# Shaping a minibinder against eIF-4F, swap by swap

The target was the eIF-4F 25 kDa subunit from Mamiellales, in a sequence that may cover just one domain of the protein.

Target sequence: MGTDFHLFKEGIEPKWEDETCAKGGKWTYYVPKQKDGEELDESWLNLLLCMIGEQFSETTEVCGAVISVRQKQHRIALWTKTASSEPEQVAIGRHLKDILDIPESEKIGYMVHDDAIRLERRAKDRYTV

Starting minibinder: MTYKELLKMLLKALKEGRRPVPEERARKAIEAIEKFLKEHPEDELPAEPDIPGYRLTGRRVNN

Predicted structure:
Amino acid sequence: MGTDFHLFKEGIEPKWEDETCAKGGKWTYYVPKQKDGEELDESWLNLLLCMIGEQFSETTEVCGAVISVRQKQHRIALWTKTASSEPEQVAIGRHLKDILDIPESEKIGYMVHDDAIRLERRAKDRYTV
Amino acid sequence: MTYKELLKMLLKALKEGRRPVPEERARKAIEAIEKFLKEHPEDELPAEPDIPGYRLTGRRVNN
């Protein structure tokens, strides 16, 4: 059994086919088991507050955020608008690590939506921070 | 965690001033969440709170 929560800007559908999302991608954090429970909830809540408070310096690039709560592996993803804008995406990814209290030694990856659809299992993260 | 539990946690955090959410944005979000919780006393997901500028949704998924 699992649960998904989405926080997206009004007018943006949480799907890759959305006009705003189609040329974008997402940062995905695979949450380690030691962060399960209250620590996971706090991480997600901090991201929600950052979104609502529009605290990302690249505010117009942020589309939305998703948490996937699963028995085996939780995930937190941040969707952005323009995959080809590397400086913006890297800055957002680094900020996301700060919000979620992810140490520098732990990497997260950015997957371009178009790559994931076109290359399926062969798709690779375009950026890593 | 249920959708209502998430909304109550978010409401508490906004009221406590956790993270620097601008006062106007915090006030509008608080109002929307409180209205939603009053209008939907059962733990079902037929609708979502009207947080200005955002949509917060949830669903159950079979693994």
């Amino acid at each position: 059994m699992g649960t998904d929560f989405h926080l997206f800007k009004e007018g943006i559908e949480p799907k890759w086919e959305d006009e705003t999302c189609a040329k974008g991608g997402k940062w995905t954090y695979y949450v380690p088991k030691q962060k399960d429970g209250e620590e996971l909830d706090e991480s997600w809540l901090n991201l929600l507050l950052c979104m609502i408070g529009e605290q990302f310096s690249e505010t117009t690039e942020v589309c939305g955020a998703v948490i996937s709560v699963r028995q085996k592996q939780h995930r937190i993803a941040l969707w952005t608008k323009t995959a080809s804008s590397e400086p913006e995406q890297v800055a957002i990814g680094r900020h996301l690590k700060d919000i979620l209290d992810i140490p520098e030694s732990e990497k997260i990856g950015y997957m371009v939506h178009d790559d994931a659809i076109r290359l399926e299992r062969r798709a690779k993260d375009r950026y890593t921070v | 965690m249920t959708y209502k539990e998430l909304l109550k946690m978010l409401l508490k955090a906004l009221k406590e001033g956790r993270r620097p959410v601008p006062e106007e944005r915090a006030r509008k979000a608080i109002e929307a969440i409180e209205k939603f919780l009053k209008e939907h006393p059962e733990d079902e997901l037929p609708a979502e709170p009207d947080i200005p500028g955002y949509r917060l949704t949830g669903r159950r998924v079979n693994n």

Every structure and effect described here was computed, with no experiment to confirm it.

## The binder's first helix

The first design, A13G, improved predicted engagement of the target. Ala13, in the binder's first helix, had packed against Leu45 and Leu49 on a target helix, and glycine only grazed them. The binder's Arg18 now lay against both leucines, while its Leu10 lost touch with Leu45. Glycine usually costs a helix some stability, but removing the methyl group may have made room for Arg18. This design became the parent.

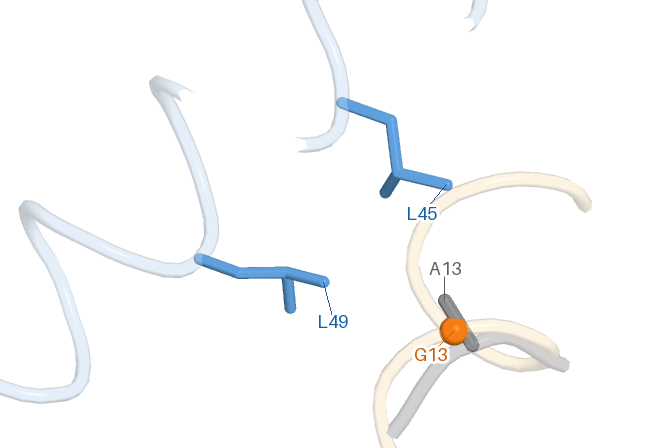
A13G beside the target's Leu45 and Leu49, with the old side chain in gray, the new one in orange and target residues in blue. Only one of the repeated predictions is pictured each time, with dashes for its possible hydrogen bonds; some don't hold up in repeat predictions, and the text doesn't count them.

As a variant of that parent, Y3F with E44Q was a stronger predicted binder. Position 3 packed on the target's Phe5 with either ring, and loop position 44 had no steady target contact with either side chain. Shedding a hydroxyl could suit a hydrophobic neighbor like Phe5, but the contacts did not show which swap helped. Both were carried forward.

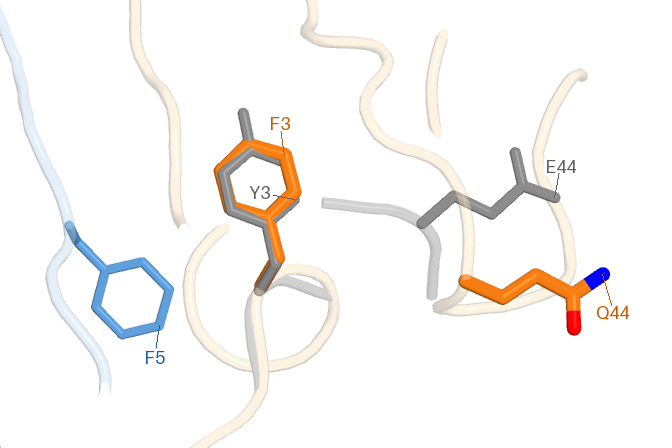
The Y3F and E44Q design, shown with the target's Phe5.

For L6V, the modelled result was a gain in binding. Valine packed on the target's Phe5 as leucine had, and elsewhere the binder's Val21 came away from the target's Leu49. Neither observation explains the gain, though a shorter side chain may have let the helix sit more comfortably over Phe5. The parent now carried A13G, Y3F, E44Q and L6V.

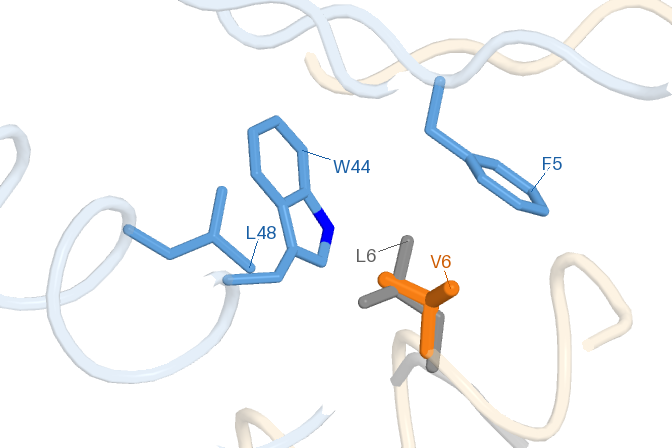
L6V among the target's Phe5, Trp44 and Leu48.

## Around the loop at Arg18

The design combining V6L and R18L was predicted to bind more weakly than the parent. The restored Leu6 still packed on the target's Phe5. In the loop after the first helix, Arg18 had formed a salt bridge with the target's Glu42 and rested on Leu45 and Leu49, whereas leucine lost the bridge and hardly reached that pair. The binder's Arg59 picked up a contact with the target's His6. This design alone could not apportion the loss, and neither swap was kept.

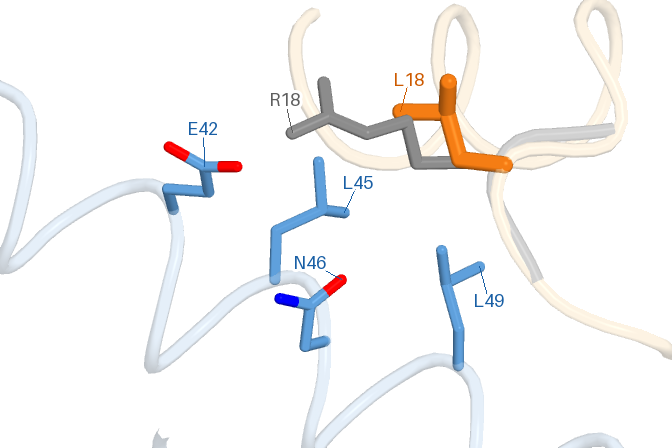
R18L with the target's Glu42, Leu45, Asn46 and Leu49.

With R19V and D50I together, predicted engagement was comparable to the parent's. Arg19 had packed on the target's Asn46 and Leu49, and valine kept Leu49 while trading Asn46 for Cys50 and Gln55. Binder position 50 had no steady contact before or after. Other contacts shuffled, with the binder's Ile51 reaching the target's Ile52 and its Leu10 and Arg18 leaving Leu49. The gains and losses may have cancelled, and the parent stayed.

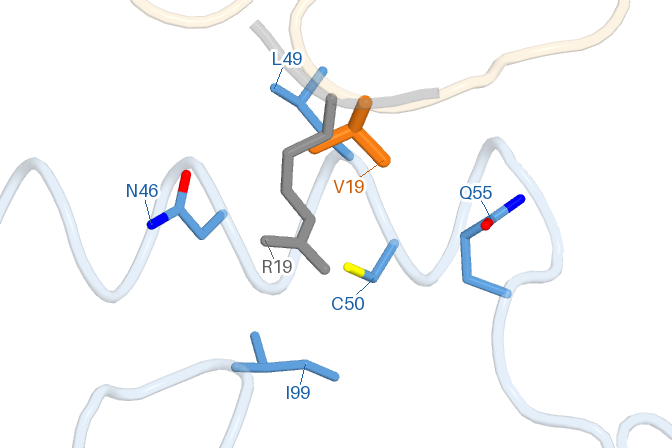
R19V near the target's Asn46, Leu49, Cys50 and Gln55.

On its own, R18L was computed to be about as effective a binder as the parent. It again gave up the salt bridge to the target's Glu42 and most of the packing on Leu45 and Leu49. Those contacts were apparently dispensable, perhaps because an exposed ion pair gains little over contact with water. That pointed to V6L as the likelier cause of the earlier loss, and cast doubt on Arg18 as the reason A13G had helped. Arg18 was retained.

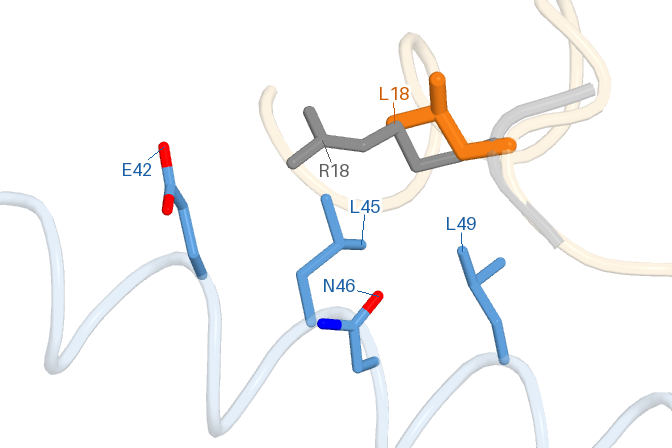
R18L facing the target's Glu42, Leu45 and Leu49.

## The N terminus and the rim of the interface

For M1A, the predicted result was a large loss of binding. The binder's Met1 had packed on the target's Phe5 and Asp41, while alanine merely brushed Phe5. Distant contacts shifted too, including the loss of a salt bridge between the binder's Arg55 and the target's Glu13. Methionine's long, flexible side chain probably covered surface that a methyl group could not reach. The swap was dropped.

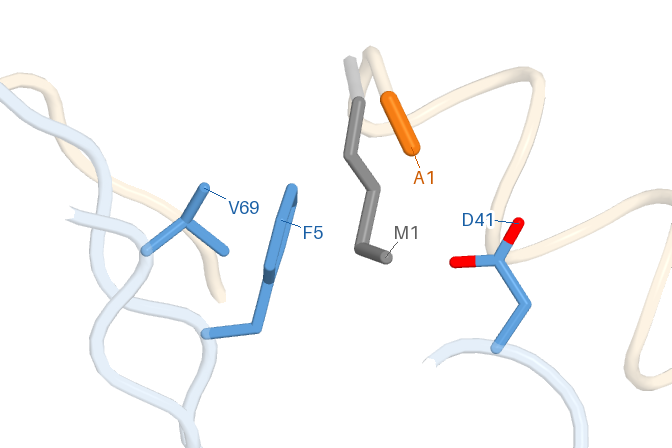
M1A with the target's Phe5, Asp41 and Val69.

The P52A design was about level with the parent in modelled binding. Pro52, in a loop before the binder's strand, had no steady contact, and alanine just touched the target's Ile52. The binder's Val21 and Arg25 stopped packing on Ile52, its Tyr54 gained the target's Phe8, and its Asp50 drew near the like-charged target Glu10. The loop seemed able to rearrange at little net cost, and the parent was unchanged.

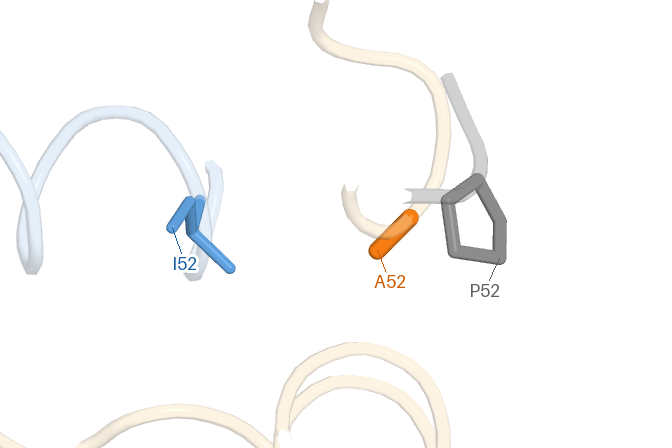
P52A next to the target's Ile52.

Pairing L14N with R25N sharply reduced predicted engagement, and no reliable bound arrangement emerged. In the parent, Leu14 packed on the target's Leu49. Arg25, from the binder's second helix, lay against the target's Ile52, hydrogen-bonded to its backbone and formed a salt bridge with Glu54. Asparagine is a poor substitute for both leucine's greasy surface and arginine's reach and charge, so either swap could have done the damage. Both were discarded.

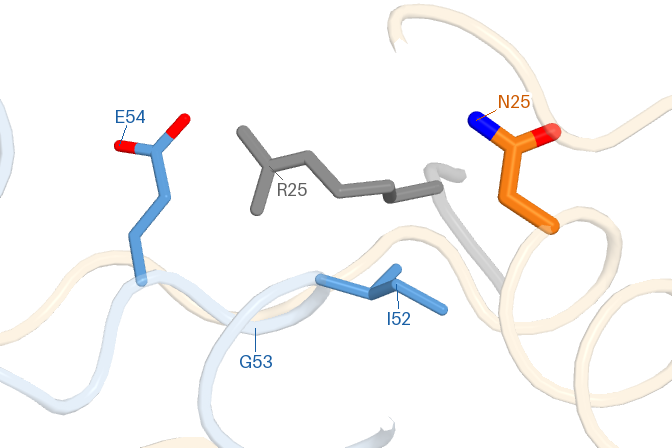
R25N with the target's Ile52, Gly53 and Glu54.

## The helix face and the strand beside it

As a variant of the parent, M9F was a much weaker predicted binder. Met9, in the first helix, had packed on the target's Asp41 and Leu45. Phenylalanine kept only Asp41, and the binder's Leu10 took up contact with Leu45. A rigid ring may fit poorly where a slender methionine can bend along the target helix. Met9 stayed.

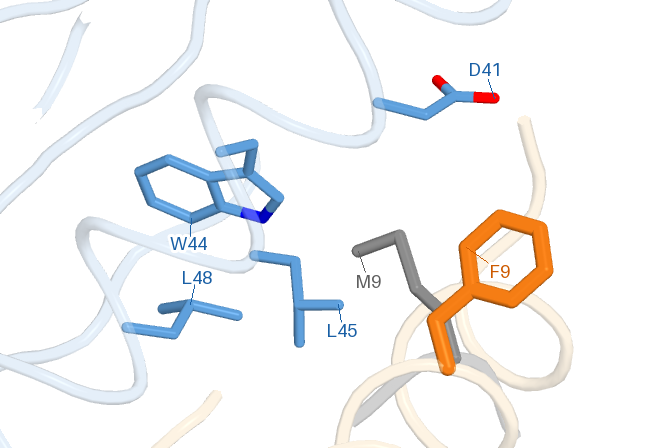
M9F among the target's Asp41, Trp44, Leu45 and Leu48.

For V6L with H40N, the computed result was a loss of binding. Position 6 packed on the target's Phe5 as before, and loop position 40 had no steady target contact as histidine or asparagine. The contacts offered no explanation, but the outcome agreed with the earlier preference for valine over leucine. A contribution from H40N could not be excluded, and neither swap was adopted.

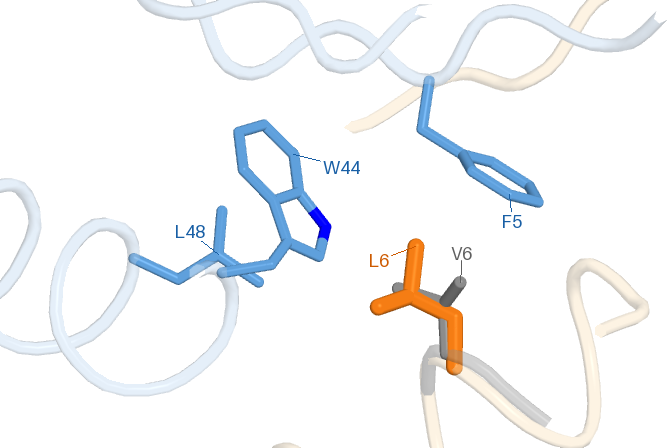
V6L with the target's Phe5, Trp44 and Leu48.

The design carrying R55A and L56Y was predicted to bind far more weakly, and could not be placed on the target with confidence. Both positions lie in the binder strand that paired with a target strand. Arg55 had hydrogen-bonded backbone to backbone with the target's Phe8 and formed a salt bridge with Glu13, while Leu56 packed on Leu7. Alanine removes the charge and favors strands less, and tyrosine may have been too bulky, but their effects could not be separated. The parent stood.

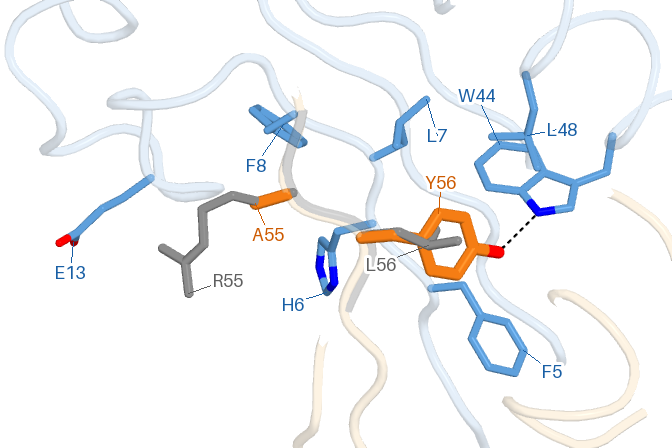
R55A and L56Y along the target's His6, Leu7 and Phe8, with Glu13 nearby.

L10F left predicted engagement much as it was. Like leucine, phenylalanine packed on the target's Leu48, Leu49 and Ile52, and the binder's Pro20 added a contact with the target's Gln55. This broad hydrophobic patch seemed to have room for a ring, unlike the site of neighboring Met9. With no clear advantage, the swap was left out.

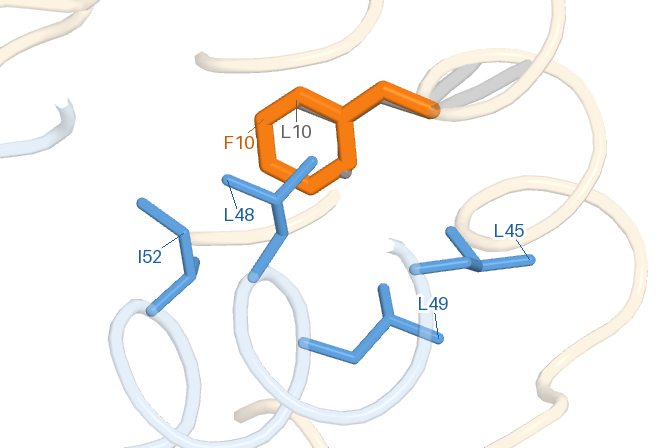
L10F against the target's Leu45, Leu48, Leu49 and Ile52.

Together, V6L and E42I made a much weaker predicted binder than the parent. Leu6 once more packed on the target's Phe5, and the binder's loop position 42 had no steady contact either way. The binder's Arg59 gained the target's His6, and its Arg18 left Leu49. Leucine at position 6 again accompanied a loss, but these contacts did not account for its size. A hydrophobic residue in place of the loop glutamate may have added a cost, and both swaps were set aside.

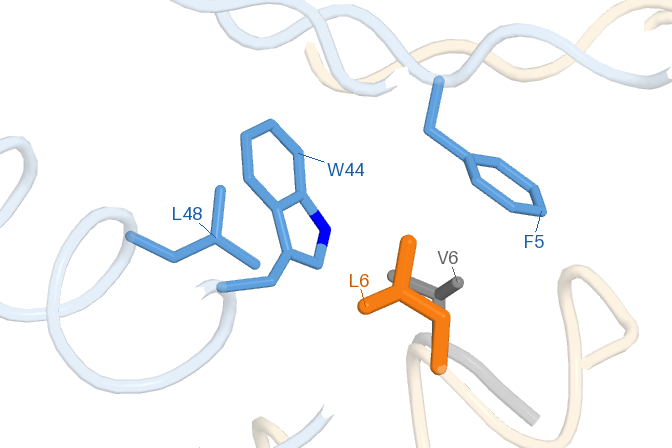
V6L near the target's Phe5, Trp44 and Leu48.

For L56I, the modelled result was near parity with the parent. Isoleucine packed on the target's Leu7 just as leucine had. It is similar in size and well suited to strands, which probably made the exchange easy. The parent kept Leu56.

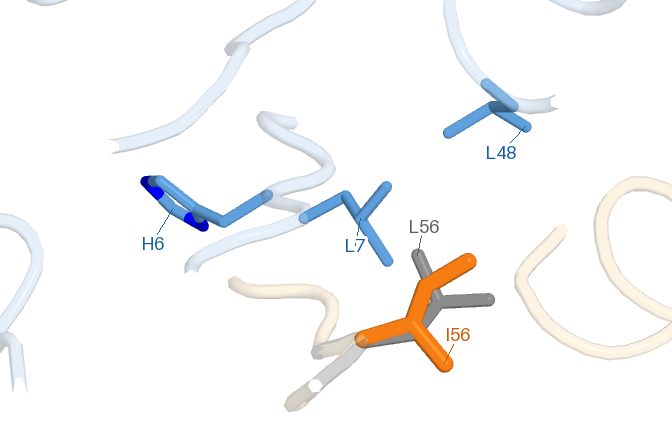
L56I with the target's His6, Leu7 and Leu48.

The M9Y design was predicted to bind far more weakly than the parent. Tyrosine kept methionine's contacts with the target's Asp41 and Leu45, and the binder's Arg59 gained His6, so no missing contact explained the drop. Since phenylalanine had also fared badly, the shared problem was probably the bulk and stiffness of the ring. Met9 was kept again.

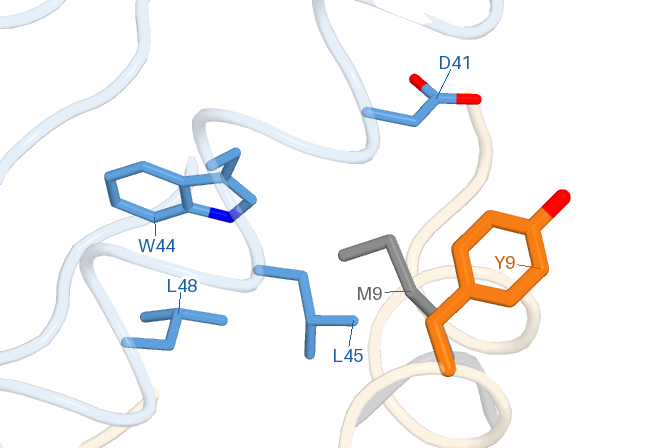
M9Y among the target's Asp41, Trp44, Leu45 and Leu48.

## The loops and the strand's edge

Combining R18L with P52A gave predicted engagement similar to the parent's. Leu18 lacked the salt bridge to the target's Glu42 and only skimmed Leu45 and Leu49, while Ala52 lightly touched the target's Ile52. As with P52A alone, the binder's Val21 and Arg25 lost packing on Ile52 and its Tyr54 reached Phe8, this time touching the target's Glu54 as well. Swaps that were neutral apart stayed neutral together, and neither was carried forward.

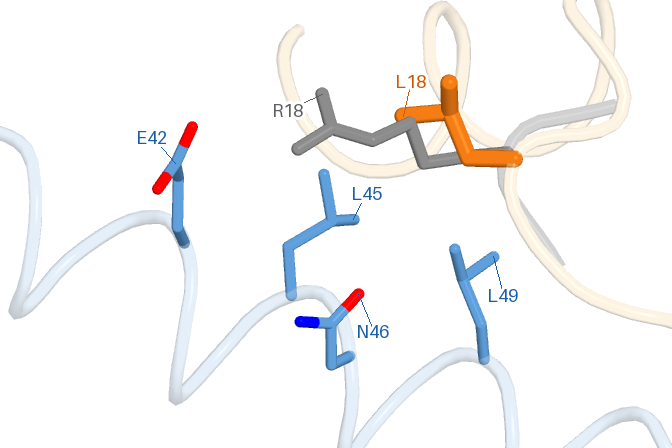
R18L beside the target's Glu42, Leu45, Asn46 and Leu49.

As a variant of the parent, T57Y was expected to bind about equally well. The backbone hydrogen bond from this strand position to the target's His6 survived, and the new ring also packed on His6. The extra contact brought no clear benefit, suggesting that the backbone did the main work here. Thr57 remained.

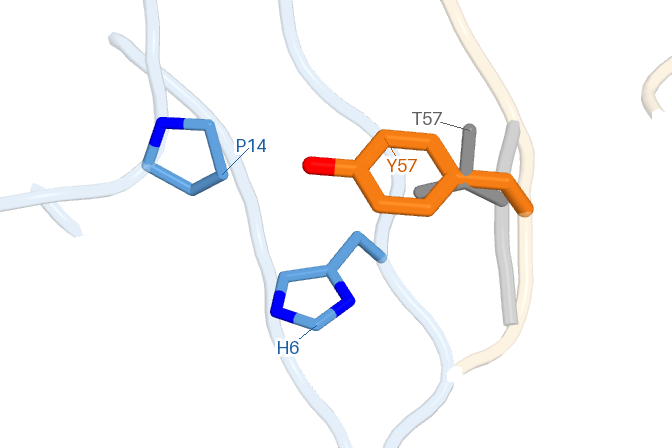
T57Y with the target's His6 and Pro14.

For G53T, the predicted result was a large loss of binding. The binder's Gly53, just ahead of its strand, had bonded backbone to backbone with the target's Glu10 and made a further hydrogen bond to that residue. Threonine kept only the backbone pairing, and the binder's Val21 lost the target's Ile52. Glycine can adopt backbone angles that a branched residue resists, which may be what this loop needed. The swap was not kept.

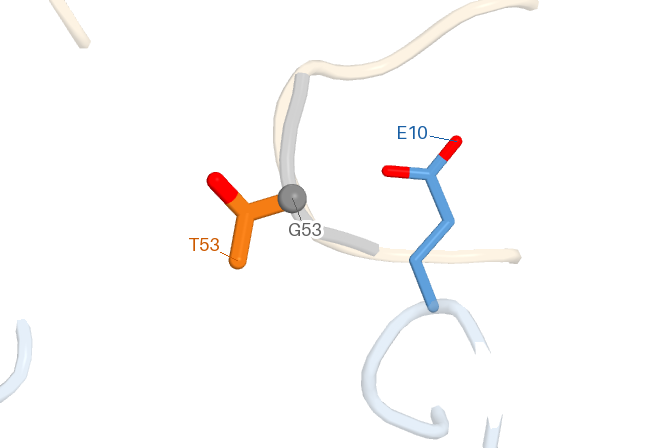
G53T next to the target's Glu10.

## The whole interface

The best design was the parent carrying Y3F, L6V, A13G and E44Q. It was predicted to bind far better than the starting minibinder, with a confidently modelled interface.

Final minibinder: MTFKEVLKMLLKGLKEGRRPVPEERARKAIEAIEKFLKEHPEDQLPAEPDIPGYRLTGRRVNN

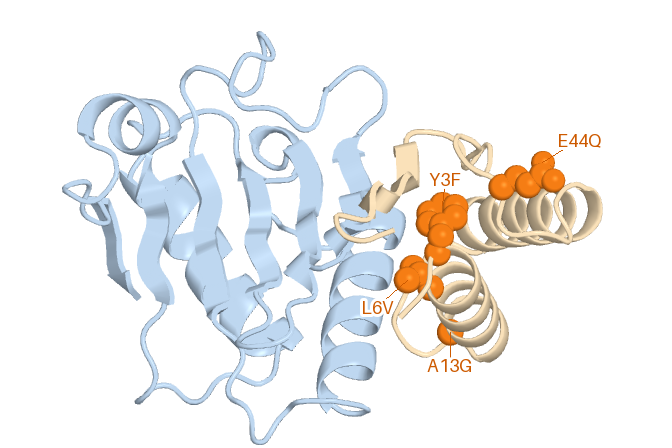
The whole final complex, with the target in pale blue, the binder in pale orange and side chains that differ from the start as orange spheres.

## What this target wants

The predictions favor a binder that covers the target's hydrophobic helix face (Leu45, Leu48, Leu49 and Ile52) and nearby Phe5 with carefully sized side chains. That means long, flexible methionines at binder positions 1 and 9, valine at 6 and glycine at 13. Position 10 accepts leucine or phenylalanine. Phe3 belongs to the best design, although its benefit was never separated from that of Gln44.

They also favor keeping the strand pairing, in which binder Gly53, Arg55, Thr57, Arg59 and Val61 bond through their backbones to target Glu10, Phe8, His6, Asp4 and Gly2. Position 53 prefers glycine to threonine, 56 takes leucine or isoleucine, and 57 tolerates tyrosine. The binder's Tyr54, never swapped, packs between the target's strand and helix. Leu14 with Arg25, and Arg55 with Leu56, are worth preserving, though each pair was only disrupted together.

The predictions argue against trimming Met1 to alanine, putting an aromatic ring at 9 or returning to leucine at 6. Binder positions 18, 19, 50 and 52 look more forgiving, and even the salt bridge to the target's Glu42 appears optional. Throughout, the fit of a side chain seemed to matter more to modelled binding than whether it added a contact.